User: The target is an immunity protein Imm33 domain-containing protein from Burkholderiales, and the binder is a 70-residue minibinder.

Target sequence: MTSLTCVATEVITTRQKPVGYAYRTAPATPTDSGWRFLSGSESEKYMNQPTHYITCVLADFALEHPDVVPLLDHPAGSAFERADASEAFEAVPLE

Starting design: NNSVGYEVFDRMSREEQLEVLRNSEELIRILEGLLAEFTAQGNEELAEKASRVLQALIIRYEEKRERHAQ

This is the structural model for those sequences.
Amino acid sequence: MTSLTCVATEVITTRQKPVGYAYRTAPATPTDSGWRFLSGSESEKYMNQPTHYITCVLADFALEHPDVVPLLDHPAGSAFERADASEAFEAVPLE
Amino acid sequence: NNSVGYEVFDRMSREEQLEVLRNSEELIRILEGLLAEFTAQGNEELAEKASRVLQALIIRYEEKRERHAQ
């Protein structure tokens, strides 16, 4: 079985913050889904440190963060944002 | 009812909608495989999580498929 990967920031994977911003790029490798997940509260300094980006198995990530499941079939170039975990994601332009 | 609606999907071209449907089918197959694996292992917690994710994927896929057919 082929497992697709995604990238999330360490605050999501380790400190279990909810996803607040999600976007899909073109795959960097054949197993890369292109999905990237941020909490939305990361400082610019935090985001400038490469060790803060964690590669995950997409399906495992979806089990731990089911809020993102409705997003996952959207194509590359898609982006979604919410202000709070109690709110639905809304489509936004990819920046 | 805190999930993305179908407005983005509805505005896509028919070719883009087909890509989304194929992406959904792939995700469903992956989750079906995980559910079967966790069930065989007796991992009740992960099987329950996989089942909930799979149900959500199928519900949304069937709705998109109906909209695409119109």

How does the binder sit?

Advisor: All structures and outcomes here are computed, not measured. The binder's three helices cover a patch running mainly from target L63 to P75. Binder F38, V53 and L57 rest on the hydrophobic surface of target L63 and V69, while binder V20, N23, S24, L27 and K64 surround target D73. Binder R60 lies against target P70, and binder K49 pairs with target E64.

Each variant is built on, and compared with, the best design so far, called the reference.

User: Does E19D gain or lose affinity?

Advisor: Binder E19, in helix 2, only grazes target P75. The variant is predicted to lose a great deal of affinity. The shorter aspartate has no lasting target contact, but so small a difference doesn't explain so large a loss.

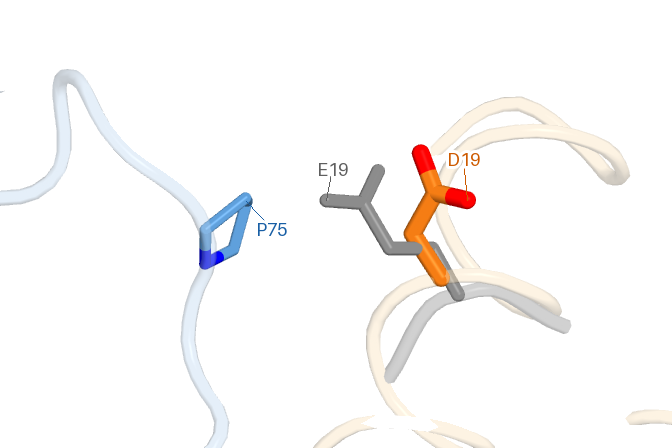
E19D near target P75, with the old side chain gray, the new one orange and target residues blue. These views use one predicted model apiece and draw its polar contacts as dashes; the description keeps to bonds found in a majority of the models.

User: Is S24D/K49S a help, a hindrance or neither?

Advisor: Binder S24 hydrogen-bonds to target D73, and K49 forms a salt bridge with target E64. The pair is a major predicted hindrance, leaving no reliable bound arrangement. Aspartate probably repels target D73, and serine cannot keep the salt bridge; either could be responsible.

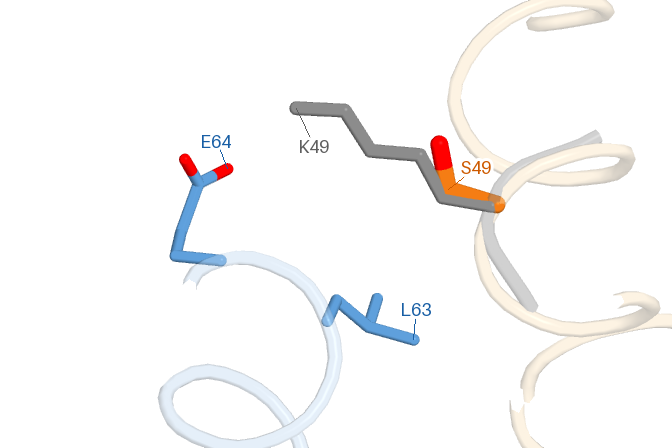
K49S overlaid on the reference pose, with target L63 and E64.

User: Would I regret ordering V53G/L57F?

Advisor: Both helix 3 residues rest on target V69, and V53 also meets target L63. Probably, since predicted binding gets far worse. The binder cannot be placed with confidence. Glycine removes packing and tends to loosen helices, while phenylalanine may crowd the patch.

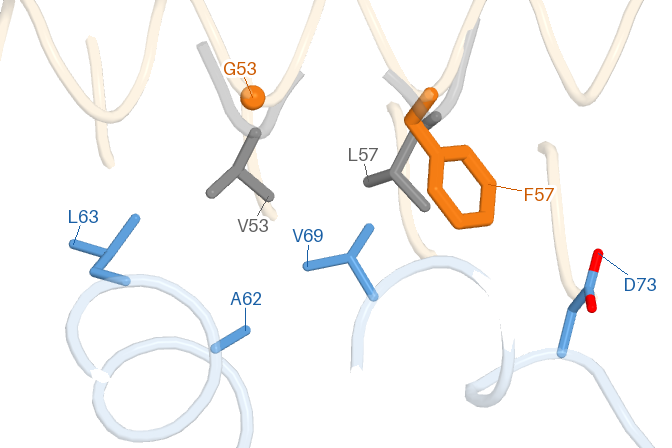
V53G/L57F overlaid on the reference pose, with target A62, L63, V69 and D73.

User: Verdict on R60L/R65K?

Advisor: In helix 3, R60 lies against target P70, while R65 has no stable target partner. The prediction is strongly beneficial, and this becomes the reference. L60 still meets target P70, and K65 stays off the interface. Binder V4 trades target L71 for E90, binder V8 reaches target H74, and binder S24 loses its packing against target D73 but keeps the hydrogen bond. Leucine plausibly suits the nonpolar proline ring better, though neither change is tested alone.

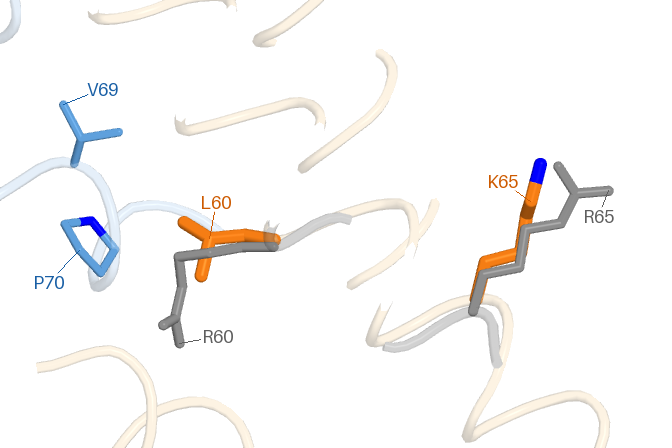
R60L/R65K with target V69 and P70.

User: What is the net effect of K64N?

Advisor: Binder K64, in helix 3, forms a salt bridge with target D73. The result is a large net loss in predicted binding, with no dependable pose. Asparagine is shorter and uncharged, which suggests that lysine's reach and charge matter here.

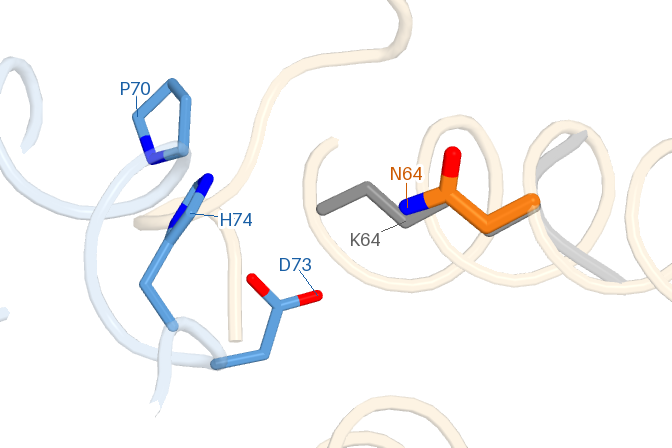
K64N overlaid on the reference pose, with target P70, D73 and H74.

User: Does N23W/V53I raise or lower affinity?

Advisor: Binder N23 sits against target D73 and hydrogen-bonds to its backbone; binder V53 contacts target L63 and V69. Predicted affinity falls sharply, and the placement becomes uncertain. Both replacements are larger, so crowding is possible at either site, as is loss of the hydrogen bond.

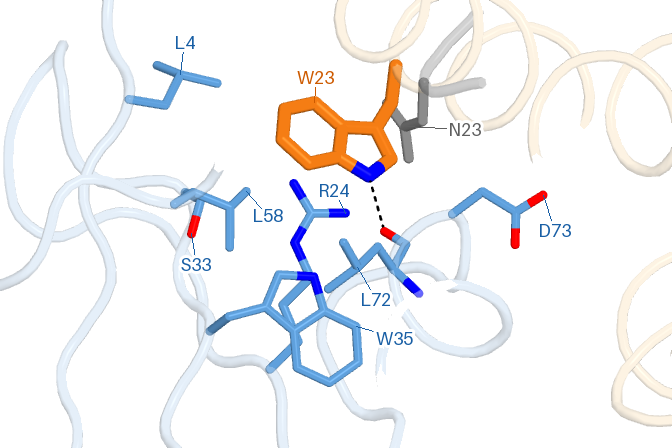
N23W with target L4, R24, W35, L58, L72 and D73.

User: Does L34F/L57M help or hinder?

Advisor: Binder L34, in helix 2, skims target A59 and D60, and binder L57 rests on target V69. The pair greatly hinders modelled binding. No trustworthy pose emerges. The ring may fit poorly, or flexible methionine may pack less firmly than leucine.

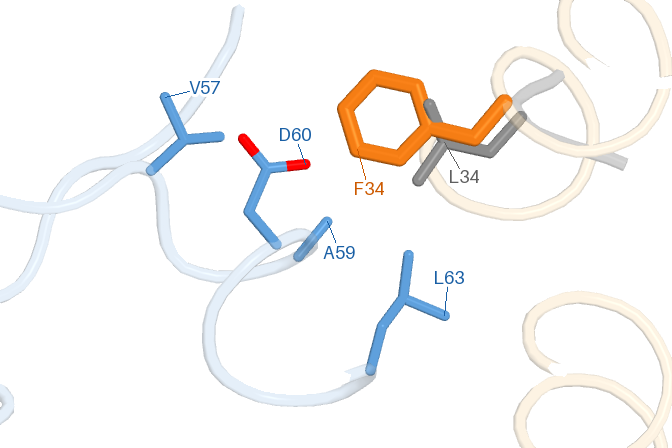
L34F with target V57, A59, D60 and L63.

User: Is E26Q an order I'd regret?

Advisor: Binder E26, in helix 2, brushes target L4. No, it improves predicted binding and is carried forward. Q26 touches that leucine just as lightly, so contacts don't explain the gain. Removing a negative charge may help against a patch bearing several acidic residues.

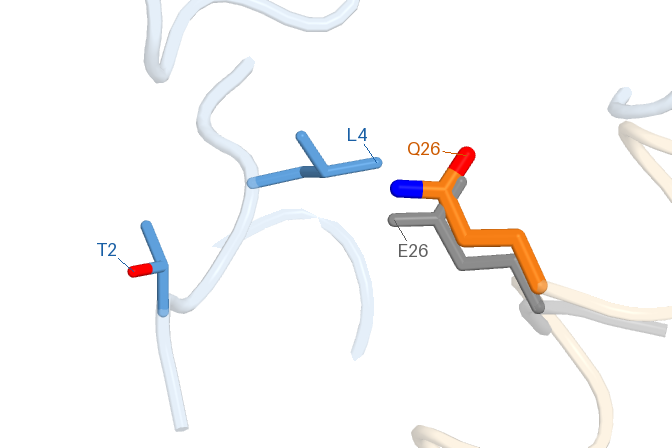
E26Q with target T2 and L4.

User: Your verdict on I30M/L34K?

Advisor: In helix 2, I30 leans on target L4, and L34 grazes target A59 and D60. It is predicted to be about neutral, so the reference stays. M30 keeps its contact, while K34 meets target A59 and forms a salt bridge with target D60. Binder L31 and A50 also gain packing. The cost of ordering two flexible side chains may offset these additions.

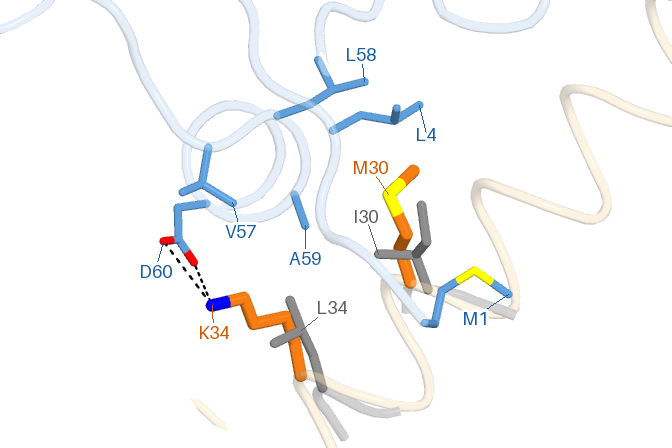
I30M/L34K with target M1, L4, V57, L58, A59 and D60.

User: What does K49H do on balance?

Advisor: Binder K49, in helix 3, now lies against target L63 as well as pairing with target E64. The prediction is a net loss in binding. H49 still meets target L63 and hydrogen-bonds to its backbone, and binder L34 and A50 join it there. However, the salt bridge disappears, as does binder M12's contact with target P75. Mostly neutral histidine seems a poor substitute for the charge.

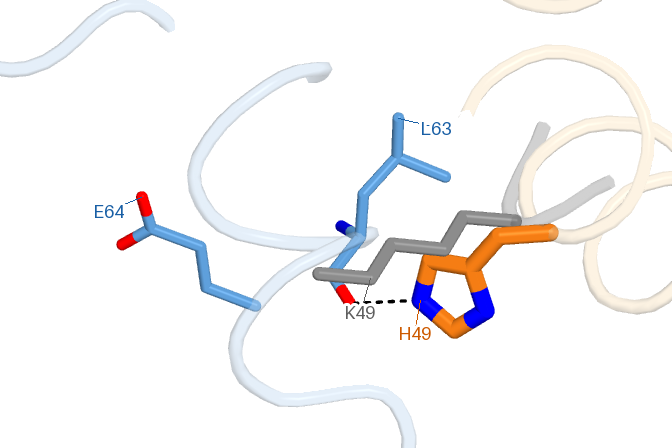
K49H with target L63 and E64.

User: Is affinity gained or lost with V20D/V53M?

Advisor: Binder V20 touches target D73, and binder V53 sits on target L63 and V69. Much of the predicted affinity is lost, and no convincing pose remains. The new aspartate would put like charges together, while methionine may be too long for the valine's space.

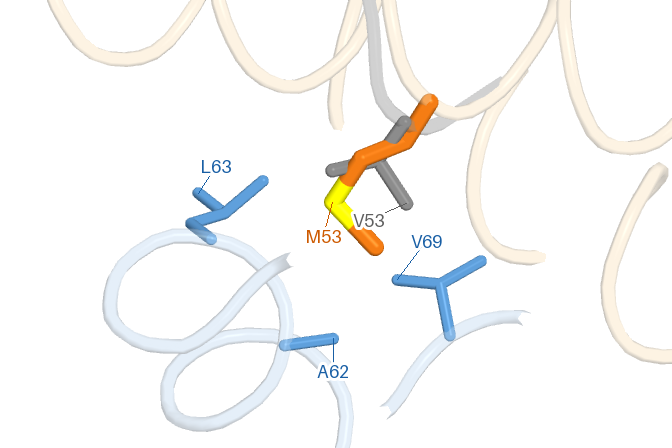
V53M overlaid on the reference pose, with target A62, L63 and V69.

User: S24A/V53A: help, hindrance or neither?

Advisor: S24 supplies a hydrogen bond to target D73, and V53 covers target L63 and V69. It is a severe hindrance in the predictions, with the binder's position unresolved. Alanine removes a hydroxyl at one site and hydrophobic bulk at the other, and either loss could matter.

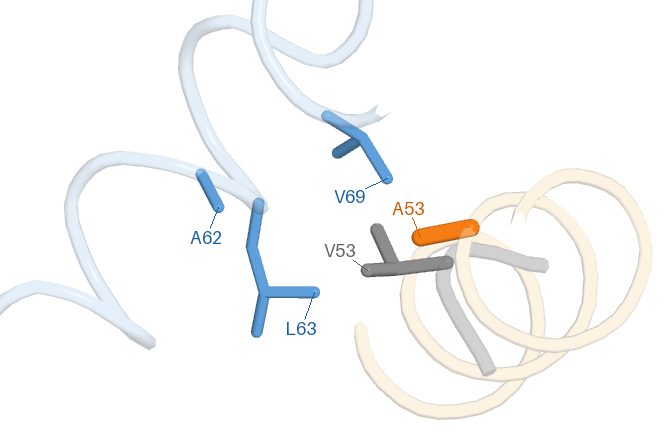
V53A with target A62, L63 and V69.

User: Would ordering E19M/V53W be cause for regret?

Advisor: Binder E19 just reaches target P75, while binder V53 nestles against target L63 and V69. Probably, as binding is expected to be far worse. There is no reliable pose to inspect. Tryptophan could easily overfill the site, but position 19 has already proved sensitive on its own.

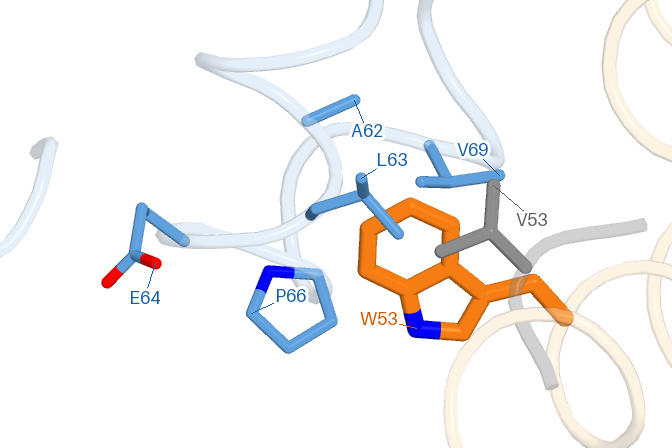
V53W with target A62, L63, E64, P66 and V69.

User: Verdict on S24D/K49R?

Advisor: Binder S24 bonds to target D73, and binder K49 engages target L63 and E64. The computed effect is strongly detrimental. The binder shifts, leaving D24 without a lasting contact and R49 merely grazing target P70. Binder Q26 and I30 gain packing, but V20's contact and N23's hydrogen bond with target D73 vanish. Repulsion between the aspartates would fit both variants carrying S24D, though neither isolates it.

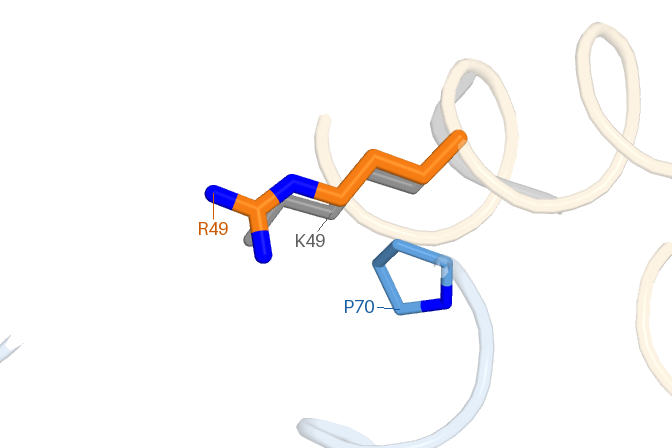
K49R with target P70, the old binder overlaid on the new pose.

User: What is the net result of E19I/N23W?

Advisor: Binder E19 brushes target P75, and N23 holds the backbone of target D73. A net loss in binding is predicted. I19 has no steady partner. W23 spreads across target L4, R24, L58 and D73 and bonds to the backbone of target L72 instead, while binder V20 loses its contact. The broad ring may disturb the fit around target D73, although E19I could also contribute.

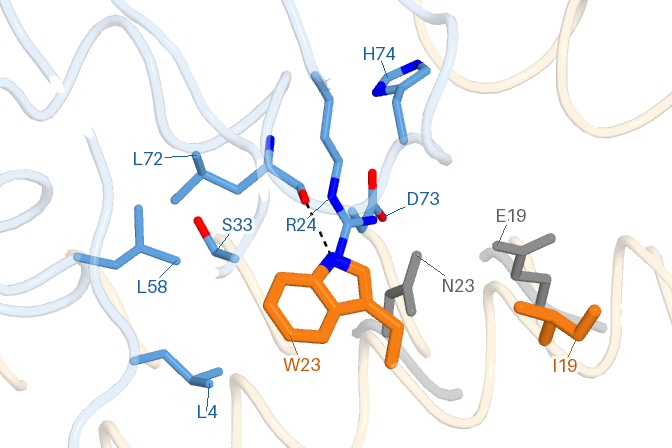
E19I/N23W with target L4, R24, L58, L72 and D73.

User: Does G5A/L31F gain or lose affinity?

Advisor: G5, in helix 1, lightly touches target H74; L31, in helix 2, just reaches target A59 and L63. The variant gains predicted affinity and becomes the reference. F31 settles against both of those residues, and A5 skims target P70 and H74, although binder V4, I30 and K49 each lose some packing. The ring probably fills spare room, and alanine may steady its helix; their shares can't be separated.

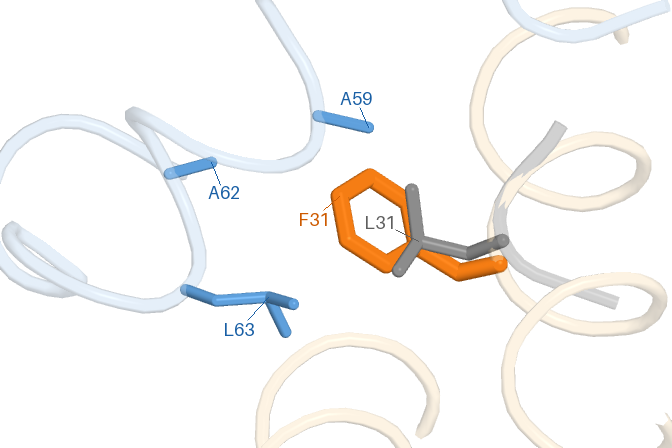
L31F with target A59, A62 and L63.

User: Is N23F/L27V a help or a hindrance?

Advisor: Binder N23 bonds to the backbone of target D73, and L27, a helical turn away, covers target L72 and D73. It is a large predicted hindrance. F23 contacts target L4, R24, S33, L72 and D73, but V27 only brushes target L4. Binder Q26 and I30 gain packing there, while binder K49 loses its salt bridge. The added contacts apparently cannot replace the lost polar bonds and leucine's reach.

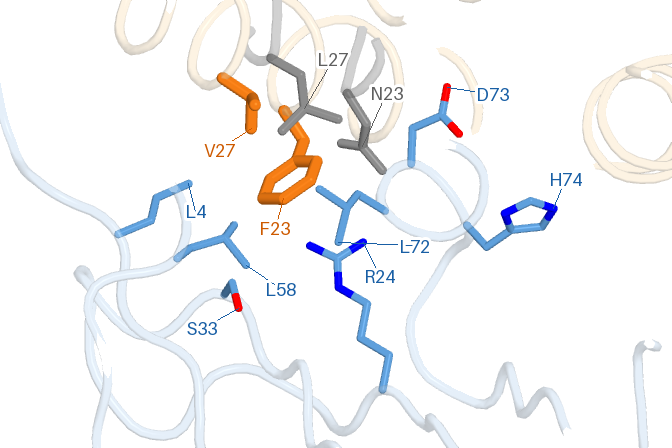
N23F/L27V with target L4, R24, S33, L72 and D73.

User: Would I regret V20L/L27Y?

Advisor: Both binder residues border target D73, with L27 also on target L72. Probably, because modelled binding becomes much worse. The bound arrangement is uncertain; perhaps this closely fitted region lacks room for larger side chains.

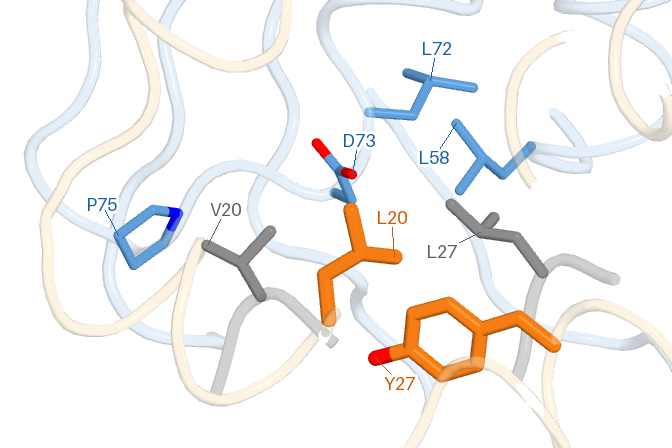
V20L/L27Y overlaid on the reference pose, with target L58, L72, D73 and P75.

User: What's the verdict on L34T?

Advisor: Binder L34 now only grazes target A59. The change is roughly neutral in prediction and isn't kept. T34 makes the same light contact, while binder V8, I30 and F31 pick up target H74, L4 and A62, respectively. This position seems peripheral enough to accept a small polar residue.

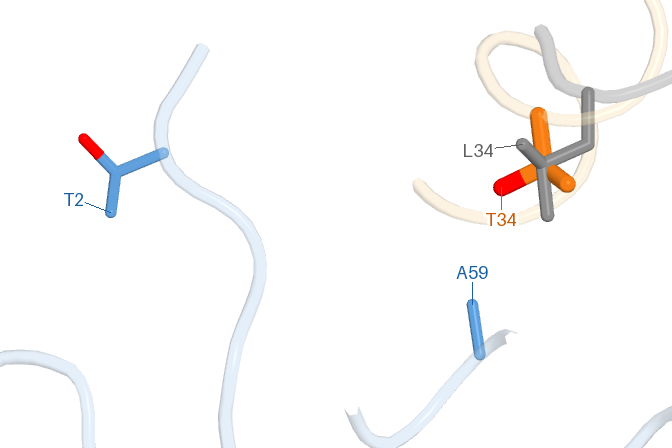
L34T with target T2 and A59.

User: Which design comes out best overall?

Advisor: The one carrying G5A/E26Q/L31F/R60L/R65K. It is predicted to bind far better than the start, with a confidently modelled interface.

Final design: NNSVAYEVFDRMSREEQLEVLRNSEQLIRIFEGLLAEFTAQGNEELAEKASRVLQALIILYEEKKERHAQ

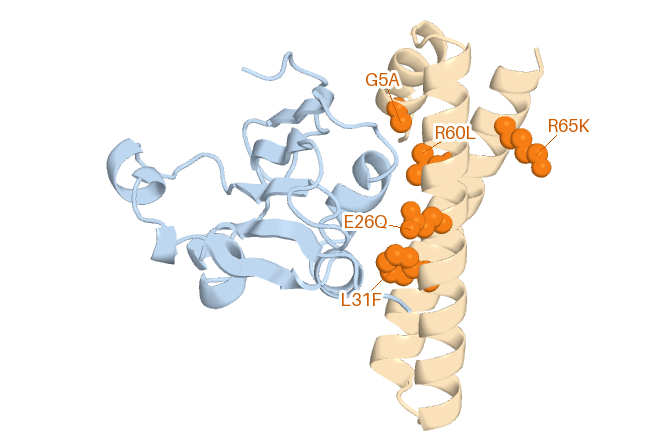
The final complex, target pale blue and binder pale orange, with side chains that differ from the start as orange spheres.

User: What does this target want from a binder?

Advisor: The predictions favor a snug surround for target D73: hydrogen bonds from binder N23 and S24, a positive charge from K64, and modest hydrophobic side chains at V20 and L27. Binder K49 supplies a second salt bridge, to target E64. Single changes support keeping both lysines.

They also favor nonpolar coverage alongside: binder F31 on target A59 and L63, binder F38 on target L63, binder V53 and L57 on target V69, binder L60 on target P70, and binder M12 on target P75. At the binder's rim, glutamine is preferred over glutamate at 26, and glutamate over aspartate at 19, while 34 allows some variety.

The changes to avoid in the binder are acids at 20 or 24, aromatics at 23, and replacements at 27, 53 or 57, although all that evidence comes from paired changes. Extra contacts alone don't ensure better predicted binding, especially when existing hydrogen bonds or salt bridges are lost along the way.